Client: The target is a polymerase nucleotidyl transferase domain-containing protein from Candidatus Collierbacteria, possibly just one domain of it.

Target sequence: MVKKTIKPNILKLVKQYGQLVKHKWPVDQVILFGSQAKGTTHEWSDIDICIVSPQFGKDFFDEKSQLRRLTDKISSKIEPTPMNPIALQSKYNTLSTEIRKYGIEVKI

Starting minibinder: QFLEEFRSLEEVRRRERLFDRFIEFIYRRFEEAGILNGEAFQFLRRIEKRFRRFFRRRRAILRRRERRQ

Co-folded model of the target and the binder:
Amino acid sequence: MVKKTIKPNILKLVKQYGQLVKHKWPVDQVILFGSQAKGTTHEWSDIDICIVSPQFGKDFFDEKSQLRRLTDKISSKIEPTPMNPIALQSKYNTLSTEIRKYGIEVKI
Amino acid sequence: QFLEEFRSLEEVRRRERLFDRFIEFIYRRFEEAGILNGEAFQFLRRIEKRFRRFFRRRRAILRRRERRQ
């Protein structure tokens, strides 16, 4: 089976970011998605990272903002998305559907 | 949108802070309306990402100019 390969420098950044996040929240999954997962990157491409935690889902913008404040320590290209595990499985959530279809889980 | 005339890192960062307040307002309206899981939310995400890329690119350009001086 041919697996999608994450660029080594991207994988390193995702792992570093995921480890940093785990200091503040319980993290069920870290999922790379968007152009990096699809292999359609260009010079200014974001690094879309979904952080799955049972503690997310209460105040999306606050959670996203807290996650964004952590990106400065790793890379400003990182665009984090907080996700509740239940929301990740919802067929009515269009972002979750994209993540399930194209996302690449990164072990932290 | 009048974001194309940015001449210094400080000016870009100030505009980013204004954008942060604006985008927070919009996201909170979407959350209160219960539409964070649909196509309108995805559209908002795409707009936010375009602005974030713009600010990131502009900062990179300006940092290079400052190093040459």
């Amino acid at each position: 089976m041919v697996k999608k390969t994450i660029k080594p420098n991207i994988l390193k950044l995702v792992k570093q970011y995921g480890q940093l996040v785990k200091h503040k929240w319980p993290v069920d999954q870290v999922i790379l998605f968007g152009s990096q997962a699809k292999g359609t990157t260009h010079e200014w491409s974001d690094i879309d990272i979904c952080i799955v935690s049972p503690q997310f889902g209460k105040d999306f913008f606050d959670e996203k903002s807290q996650l964004r404040r952590l990106t400065d320590k790793i890379s400003s290209k990182i665009e984090p998305t907080p996700m509740n595990p239940i929301a990740l499985q919802s067929k009515y959530n269009t972002l979750s559907t994209e993540i399930r279809k194209y996302g690449i889980e990164v072990k932290i | 949108q009048f974001l194309e005339e940015f001449r210094s890192l400080e000016e870009v960062r100030r505009r980013e802070r204004l954008f942060d307040r604006f985008i927070e307002f919009i996201y909170r309206r979407f959350e209160e309306a219960g539409i964070l899981n649909g196509e309108a939310f995805q559209f908002l995400r795409r707009i936010e990402k375009r602005f974030r890329r713009f600010f990131r690119r502009r900062r990179a350009i300006l940092r290079r100019r400052e190093r040459r001086q």

Consultant: Every structure and outcome here comes from computation, and none from measurement.

Client: Does combining Q42L, R45I, R56L and R59L in the starting binder give a gain of affinity?

Consultant: No, predicted affinity falls. Binder L42 still rests on target T94 and L95, but I45 loses the salt bridge to target D48. Binder R56 formed a salt bridge with target D46 and a hydrogen bond to the W44 backbone, whereas leucine only leans on target S76. Removing positive charge beside these aspartates probably hurts. The start remains the incumbent.

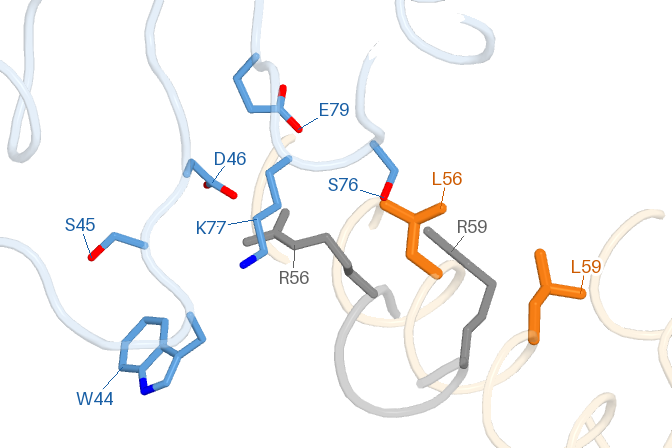
R56L and R59L near target W44, D46 and S76, with old side chains gray, new ones orange and target residues blue. In every panel, a dashed line is a polar contact in that particular model; the text follows the consensus of the predictions, so the two can differ.

Client: Classify Y27V, R28K, R45Y and R57V together: enhancing, neutral or detrimental?

Consultant: Detrimental, as modelled. The smaller V27 keeps target F61 but no longer reaches F60, and K28 drops the salt bridge to target D59. Binder Y45 gains target F60 while giving up F33 and D48. Any of these could contribute, and none is kept.

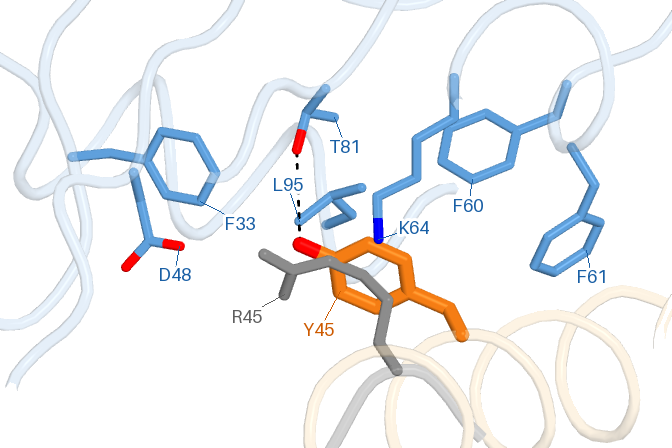
R45Y beside target F33, D48, F60 and L95.

Client: How do G38D and Q42M change binding?

Consultant: They boost predicted binding. Binder G38 could offer target T94 only a backbone hydrogen bond. Aspartate bonds to both the backbone and side chain of T94 and contacts target N93. Methionine sits against target T94 and L95 as glutamine did, but is more hydrophobic, which may suit the leucine. The pair shares the credit and enters the incumbent.

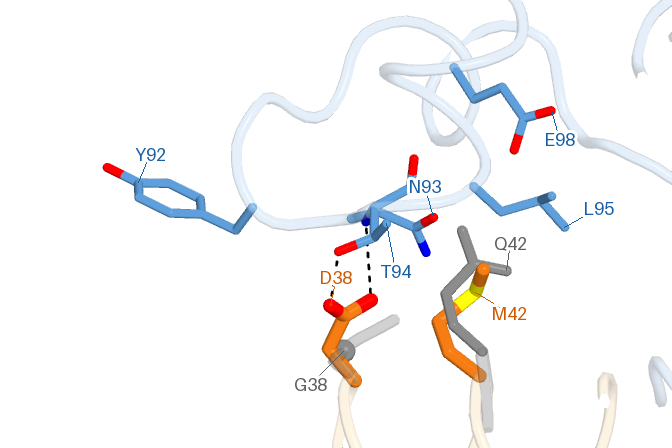
G38D and Q42M with target N93, T94 and L95.

Client: If E24K, I35E, E48D and R57K went in, would the complex be more or less stable?

Consultant: More stable, by prediction. Binder E24 merely touched target F61. Lysine adds a salt bridge to target D62 and a hydrogen bond to S65, plausibly outweighing its closeness to the positive R69. The shorter acid at binder 48 pairs with target K64 and R68 and meets F61, though it nears E79. Binder K57 stays on target W44, and E35 makes no lasting contact. All four carry forward.

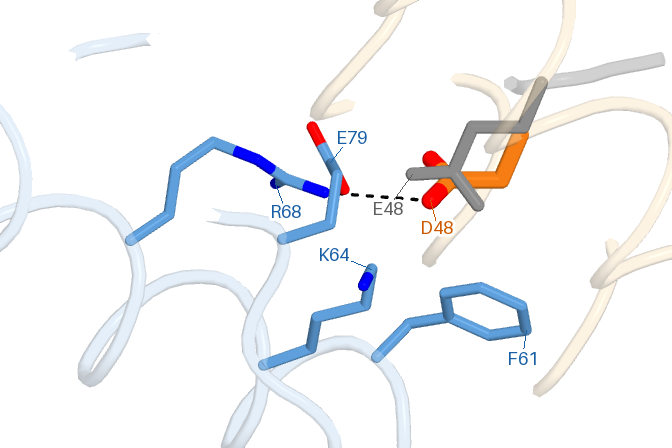
E48D among target F61, K64, R68 and E79.

Client: How do D20I, K24R, R52F and R56E look for binding?

Consultant: Poor; predicted binding deteriorates sharply. Binder I20 loses the aspartate's bonds to target S65 and R68, while R24 pairs with target D59 and D62 but releases S65. Binder F52 stays against target R68. E56 only grazes target S76, and putting an acid where arginine paired with target D46 is a likely cost. The incumbent stands.

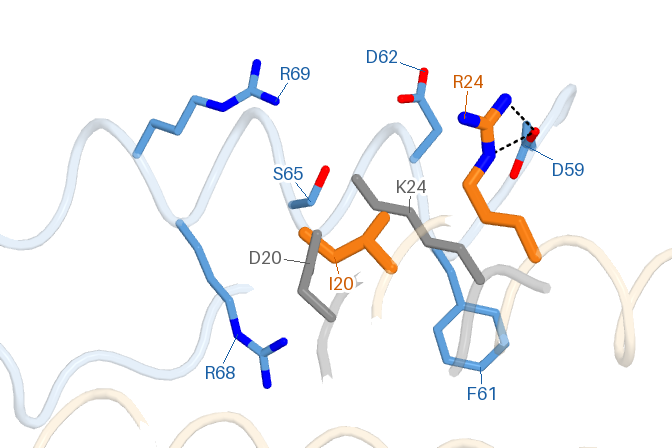
D20I and K24R near target D59, D62, S65 and R68.

Client: Would Y27R, R52L, R56K and A60G bind any differently from the incumbent?

Consultant: Yes, far more weakly in the model. Binder Y27 lay across target D59, F60 and F61, whereas arginine retains only F61. Binder K56 pairs with target D46 and E79 but lets go of W44, S76 and K77. L52 still meets target R68, while G60 loses target W44 and may loosen the binder's helix. The set is dropped.

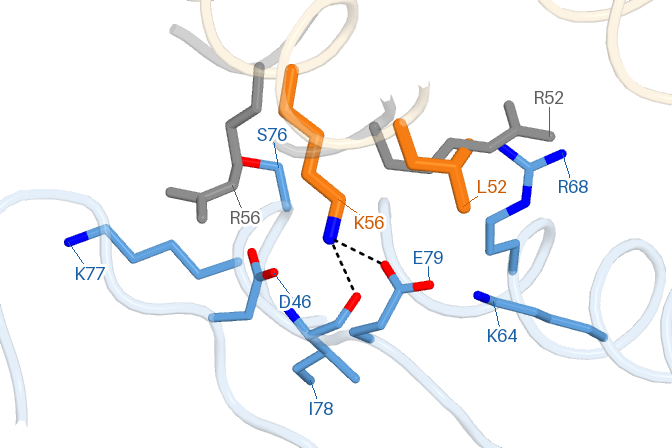
R52L and R56K with target D46, R68, S76 and E79.

Client: Is there a gain of affinity from K24E, D38Y, R45L and R56W?

Consultant: No, predicted affinity drops steeply, and the binder shifts position. Its E24 loses target D62 and lies near the like-charged D59, while W56 finds no stable partner. Binder Y38 spreads over target F33, T94, L95 and E98, and L45 moves from target L95 to E79. Those new contacts apparently cannot replace the lost polar bonds, so the incumbent holds.

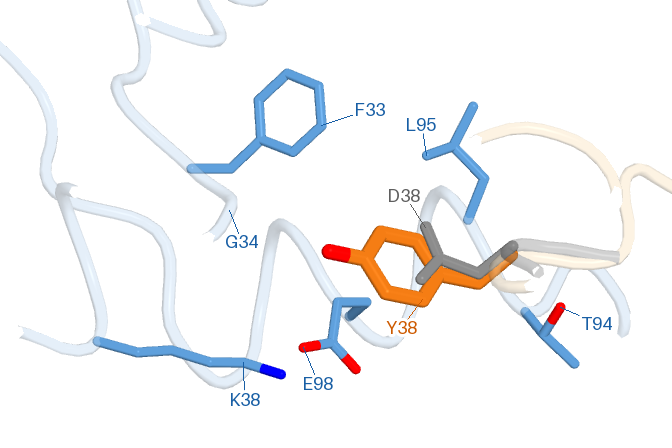
D38Y near target F33, T94, L95 and E98, with the old binder overlaid on the new pose.

Client: Are K24F and R53H together enhancing, neutral or detrimental?

Consultant: Strongly detrimental in the prediction. Binder F24 keeps target F61 but cannot bond to D62 or S65. At binder 53, the salt bridge to target D46 becomes a hydrogen bond from the largely neutral histidine. Both remove a positive charge facing an aspartate, which probably explains the decline. Neither is kept.

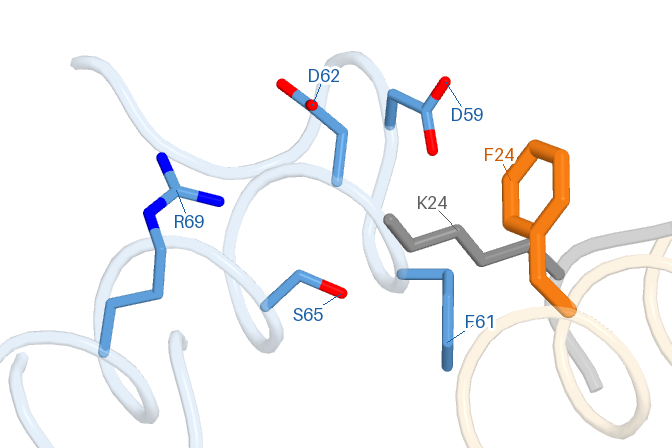
K24F beside target F61, D62 and S65.

Client: Briefly, what do R28A, D38L, F41M and R45M do to binding?

Consultant: They badly erode predicted binding, leaving no reliable placement for the binder. New contacts therefore cannot be read. In the incumbent, R28 pairs with target D59 and D62, D38 bonds to T94, F41 covers F60 and L95, and R45 touches L95. Disturbing so many anchors may be too much, and the design is set aside.

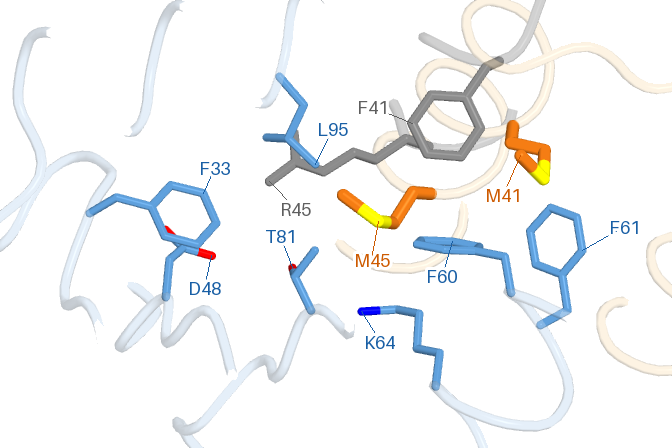
F41M and R45M near target F60, F61 and L95.

Client: With E10R, R45Y, R52M and A60E, would the complex be more or less stable?

Consultant: More stable, as computed. Binder R45 touched only target L95, and tyrosine adds F60, a natural partner for a ring. M52 stays against target R68 without arginine's charge repulsion. Binder E60 contacts target W44 as alanine did, and R10 has no steady partner. All four join the incumbent. R45Y also appeared in an earlier design that ranked lower, so its value alone is unsettled.

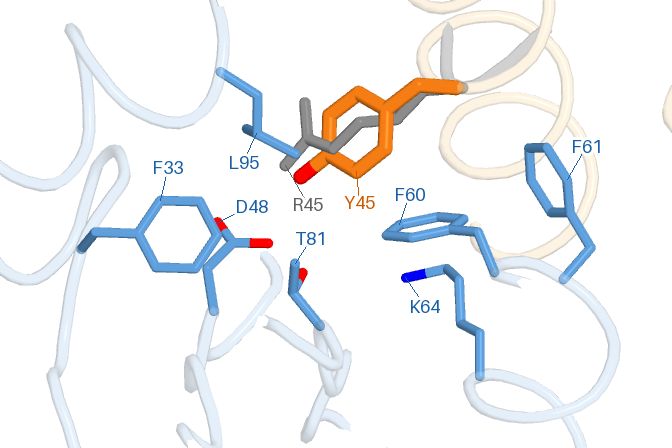
R45Y with target F60, F61 and L95.

Client: How does binding look with D38T, K49G, R53I and R64F?

Consultant: Poor; predicted binding collapses, with no trustworthy arrangement of the complex. Binder K49 and R53 both paired with target D46, and K49 with target D48 too. Glycine and isoleucine can do neither. Replacing binder D38 also risks the bonds to target T94, while binder R64 only brushed target W44. The incumbent is unchanged.

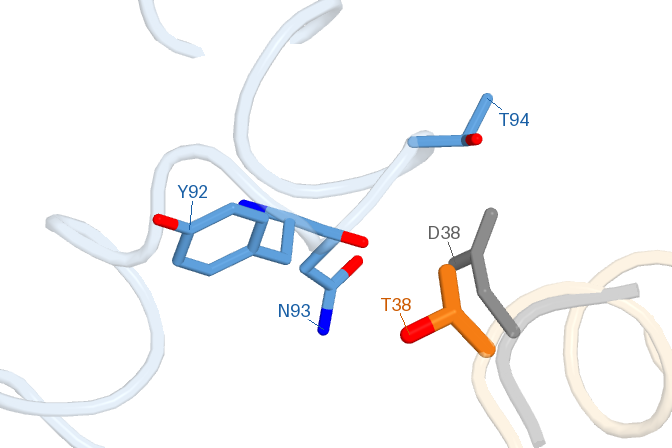
D38T near target Y92, N93 and T94, with the variant overlaid on the earlier design's pose.

Client: Would I23V, K24F, F41Y and M42W bind differently from the incumbent?

Consultant: Yes, they are expected to bind far more weakly, and the model cannot place the binder with confidence. F24 again removes the charge facing target D62, and V23 shortens a side chain resting on target F61. Larger groups at binder 41 and 42 might crowd target F60, T94 and L95, though that is conjecture. None carries forward.

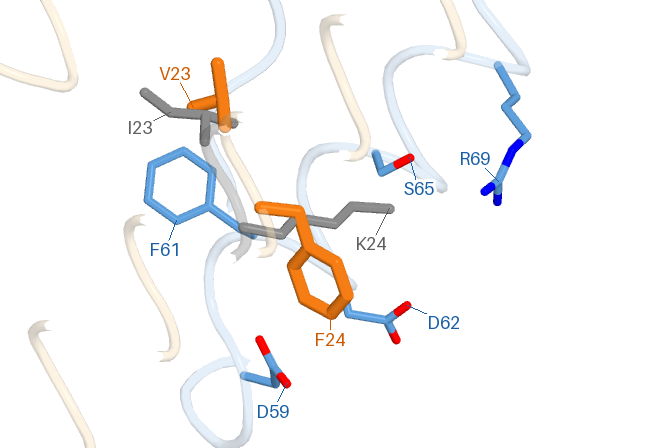
I23V and K24F near target F61, D62 and S65.

Client: Are E31K and F55H gain-of-affinity substitutions?

Consultant: No, predicted affinity is about unchanged. Neither binder position had a steady contact in the incumbent, and H55 still has none. K31 gains a hydrogen bond to the backbone of target K58, perhaps too peripheral to matter. The incumbent stays.

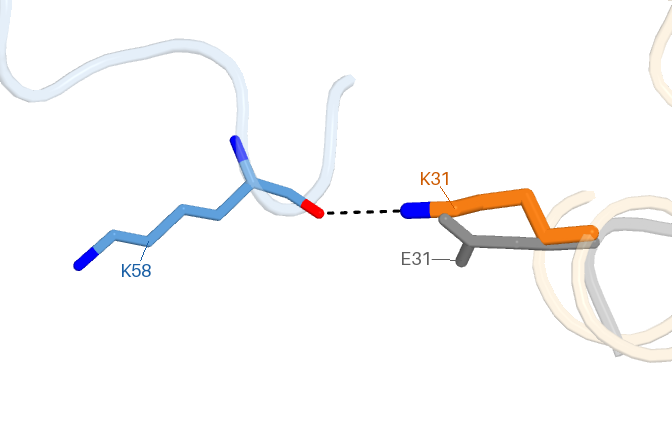
E31K beside target K58.

Client: How would you classify D20T with F51Y?

Consultant: Neutral, in the prediction. Binder D20 formed a hydrogen bond with target S65, which threonine only skims, and binder 51 has no lasting contact with either ring. That hydrogen bond therefore seems dispensable here. The pair is not adopted.

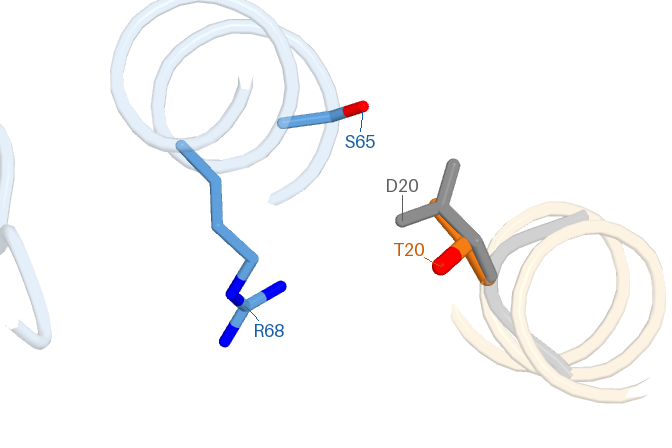
D20T near target S65 and R68.

Client: In short, how do I23K, R28F, K49R and R56Q change binding?

Consultant: They erode modelled binding severely. Binder K23 still touches target F61 but brings positive charge near R68, and F28 loses target D59. Binder Q56 forms hydrogen bonds with target S76 but forfeits D46 and W44. R49 preserves the salt bridges to target D46 and D48, making it the least likely cause. The incumbent remains.

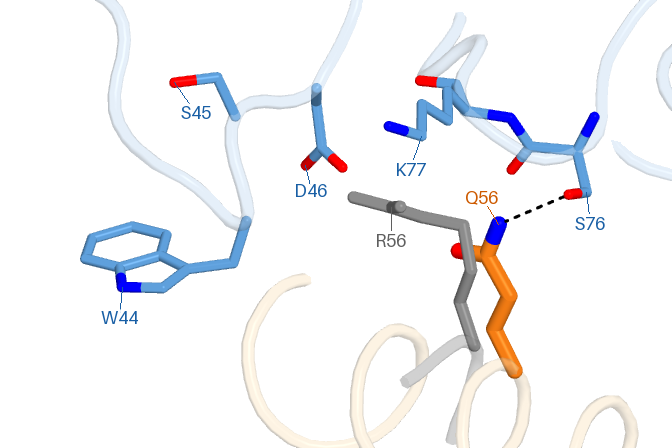
R56Q with target W44, D46, S76 and K77.

Client: If F41I, R56W, R59Y and R64F went in, would the complex be more or less stable?

Consultant: Much less stable, by prediction. Binder I41 leaves target F60 and L95 and scarcely reaches F61. W56 lies against target W44, S76 and K77 without arginine's hydrogen bond or salt bridge, suggesting that bulk cannot stand in for those bonds. Binder Y59 and F64 find no steady partners. These are discarded.

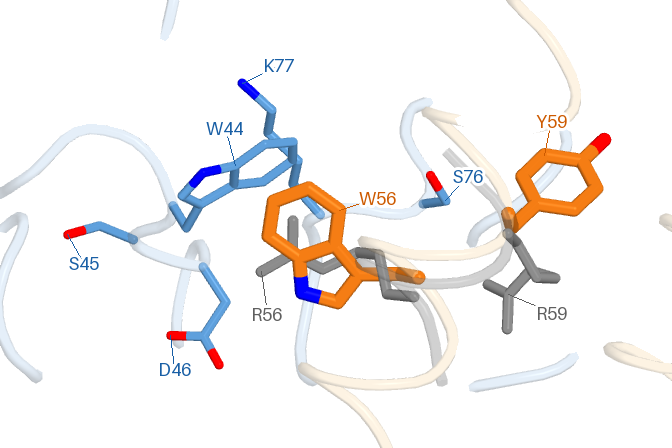
R56W and R59Y near target W44, D46, S76 and K77.

Client: How do Y27R, L44F, R46P and R53P look?

Consultant: Very poor; predicted binding deteriorates and no dependable complex emerges. Both prolines fall in the binder's second helix, where they would probably break backbone hydrogen bonding, and P53 also removes a partner of target D46. Binder Y27 and L44, both of which rested on target F61, change too. The incumbent is retained.

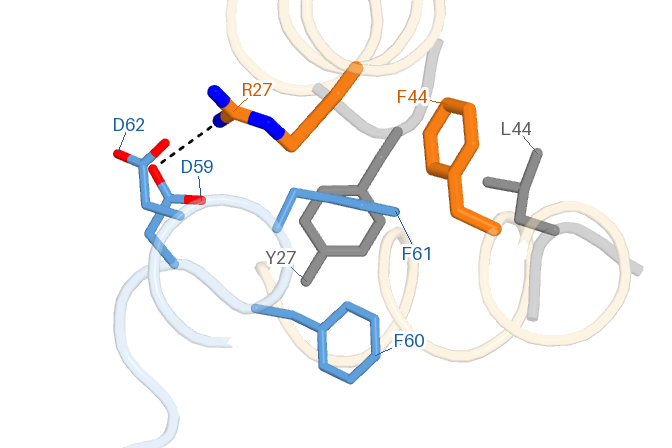
Y27R and L44F near target D59, F60 and F61.

Client: Would I23V, D48S, R56K and R59A bind any differently?

Consultant: Yes, more weakly in the model. Binder V23 keeps target F61, and R59 was barely engaged. Serine at binder 48, however, loses the salt bridge to target R68. Binder K56 turns to target S76, I78 and E79, abandoning D46 and W44, so lysine seems an imperfect replacement for arginine. Nothing is carried forward.

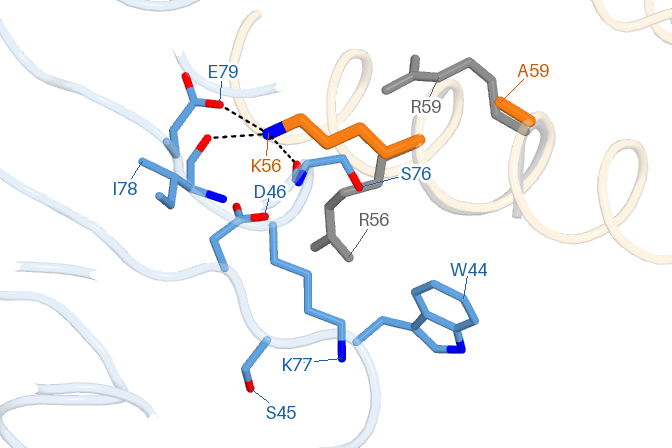
R56K and R59A with target D46, S76, I78 and E79.

Client: Do I23R, L44R, R56N and K57R bring a gain of affinity?

Consultant: No, predicted affinity plunges, and the binder's position becomes uncertain. Binder I23 and L44 both lay on target F61, a hydrophobic ring probably ill served by two added charges. N56 cannot form the salt bridge to target D46. R57 simply restores the starting residue, which touched target W44. The incumbent stays.

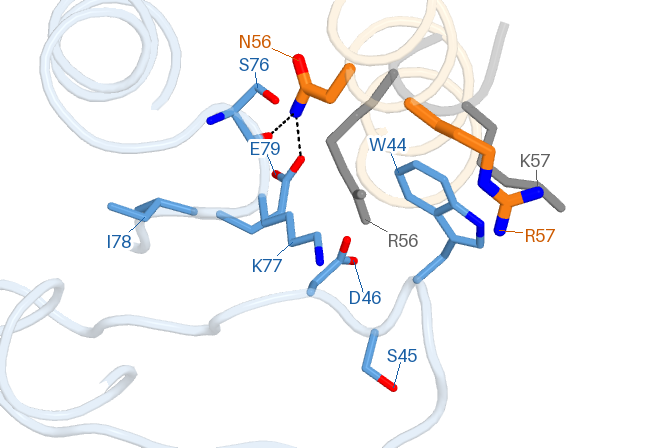
R56N and K57R near target W44, D46, S76 and K77.

Client: Which design is best overall?

Consultant: The one carrying E10R, E24K, I35E, G38D, Q42M, R45Y, E48D, R52M, R57K and A60E. It ranks far above the start in predicted binding, with a confidently modelled interface.

Final sequence: QFLEEFRSLREVRRRERLFDRFIKFIYRRFEEAGELNDEAFMFLYRIDKRFMRFFRKRREILRRRERRQ

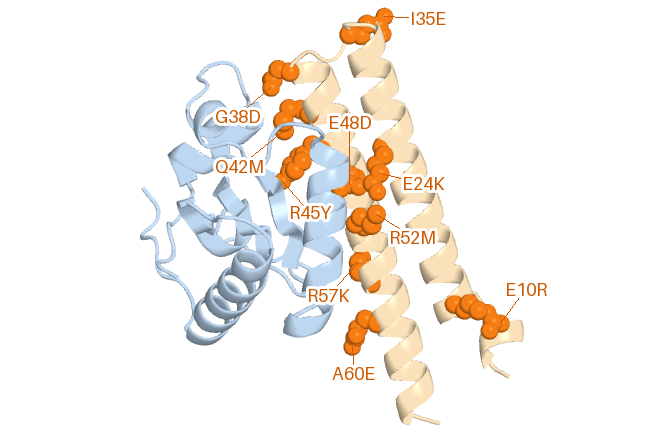
The whole final complex, with the target pale blue, the binder pale orange and side chains that differ from the start as orange spheres.

Client: What does this target want from a binder?

Consultant: The predictions favor hydrophobic cover for target F60, F61 and L95, supplied by binder I23, Y27, F41, M42, L44 and Y45. Around it they favor matched charges: binder K24 for target D62, R28 for D59, and K49, R53 and R56 for target D46, with K49 also reaching target D48. Binder D48 and the uncharged M52 suit target R68, and binder D38 bonds to target T94. Binder 20, 31, 51 and 55 appear tolerant of the changes tried.

The predictions argue against prolines in the second helix, added charges against target F61, loss of the rings at binder 27 and 41, and loss of positive charge facing the target's aspartates. Every design replacing binder R56 ranks lower. Because substitutions always come in groups, these preferences remain inferences about individual positions.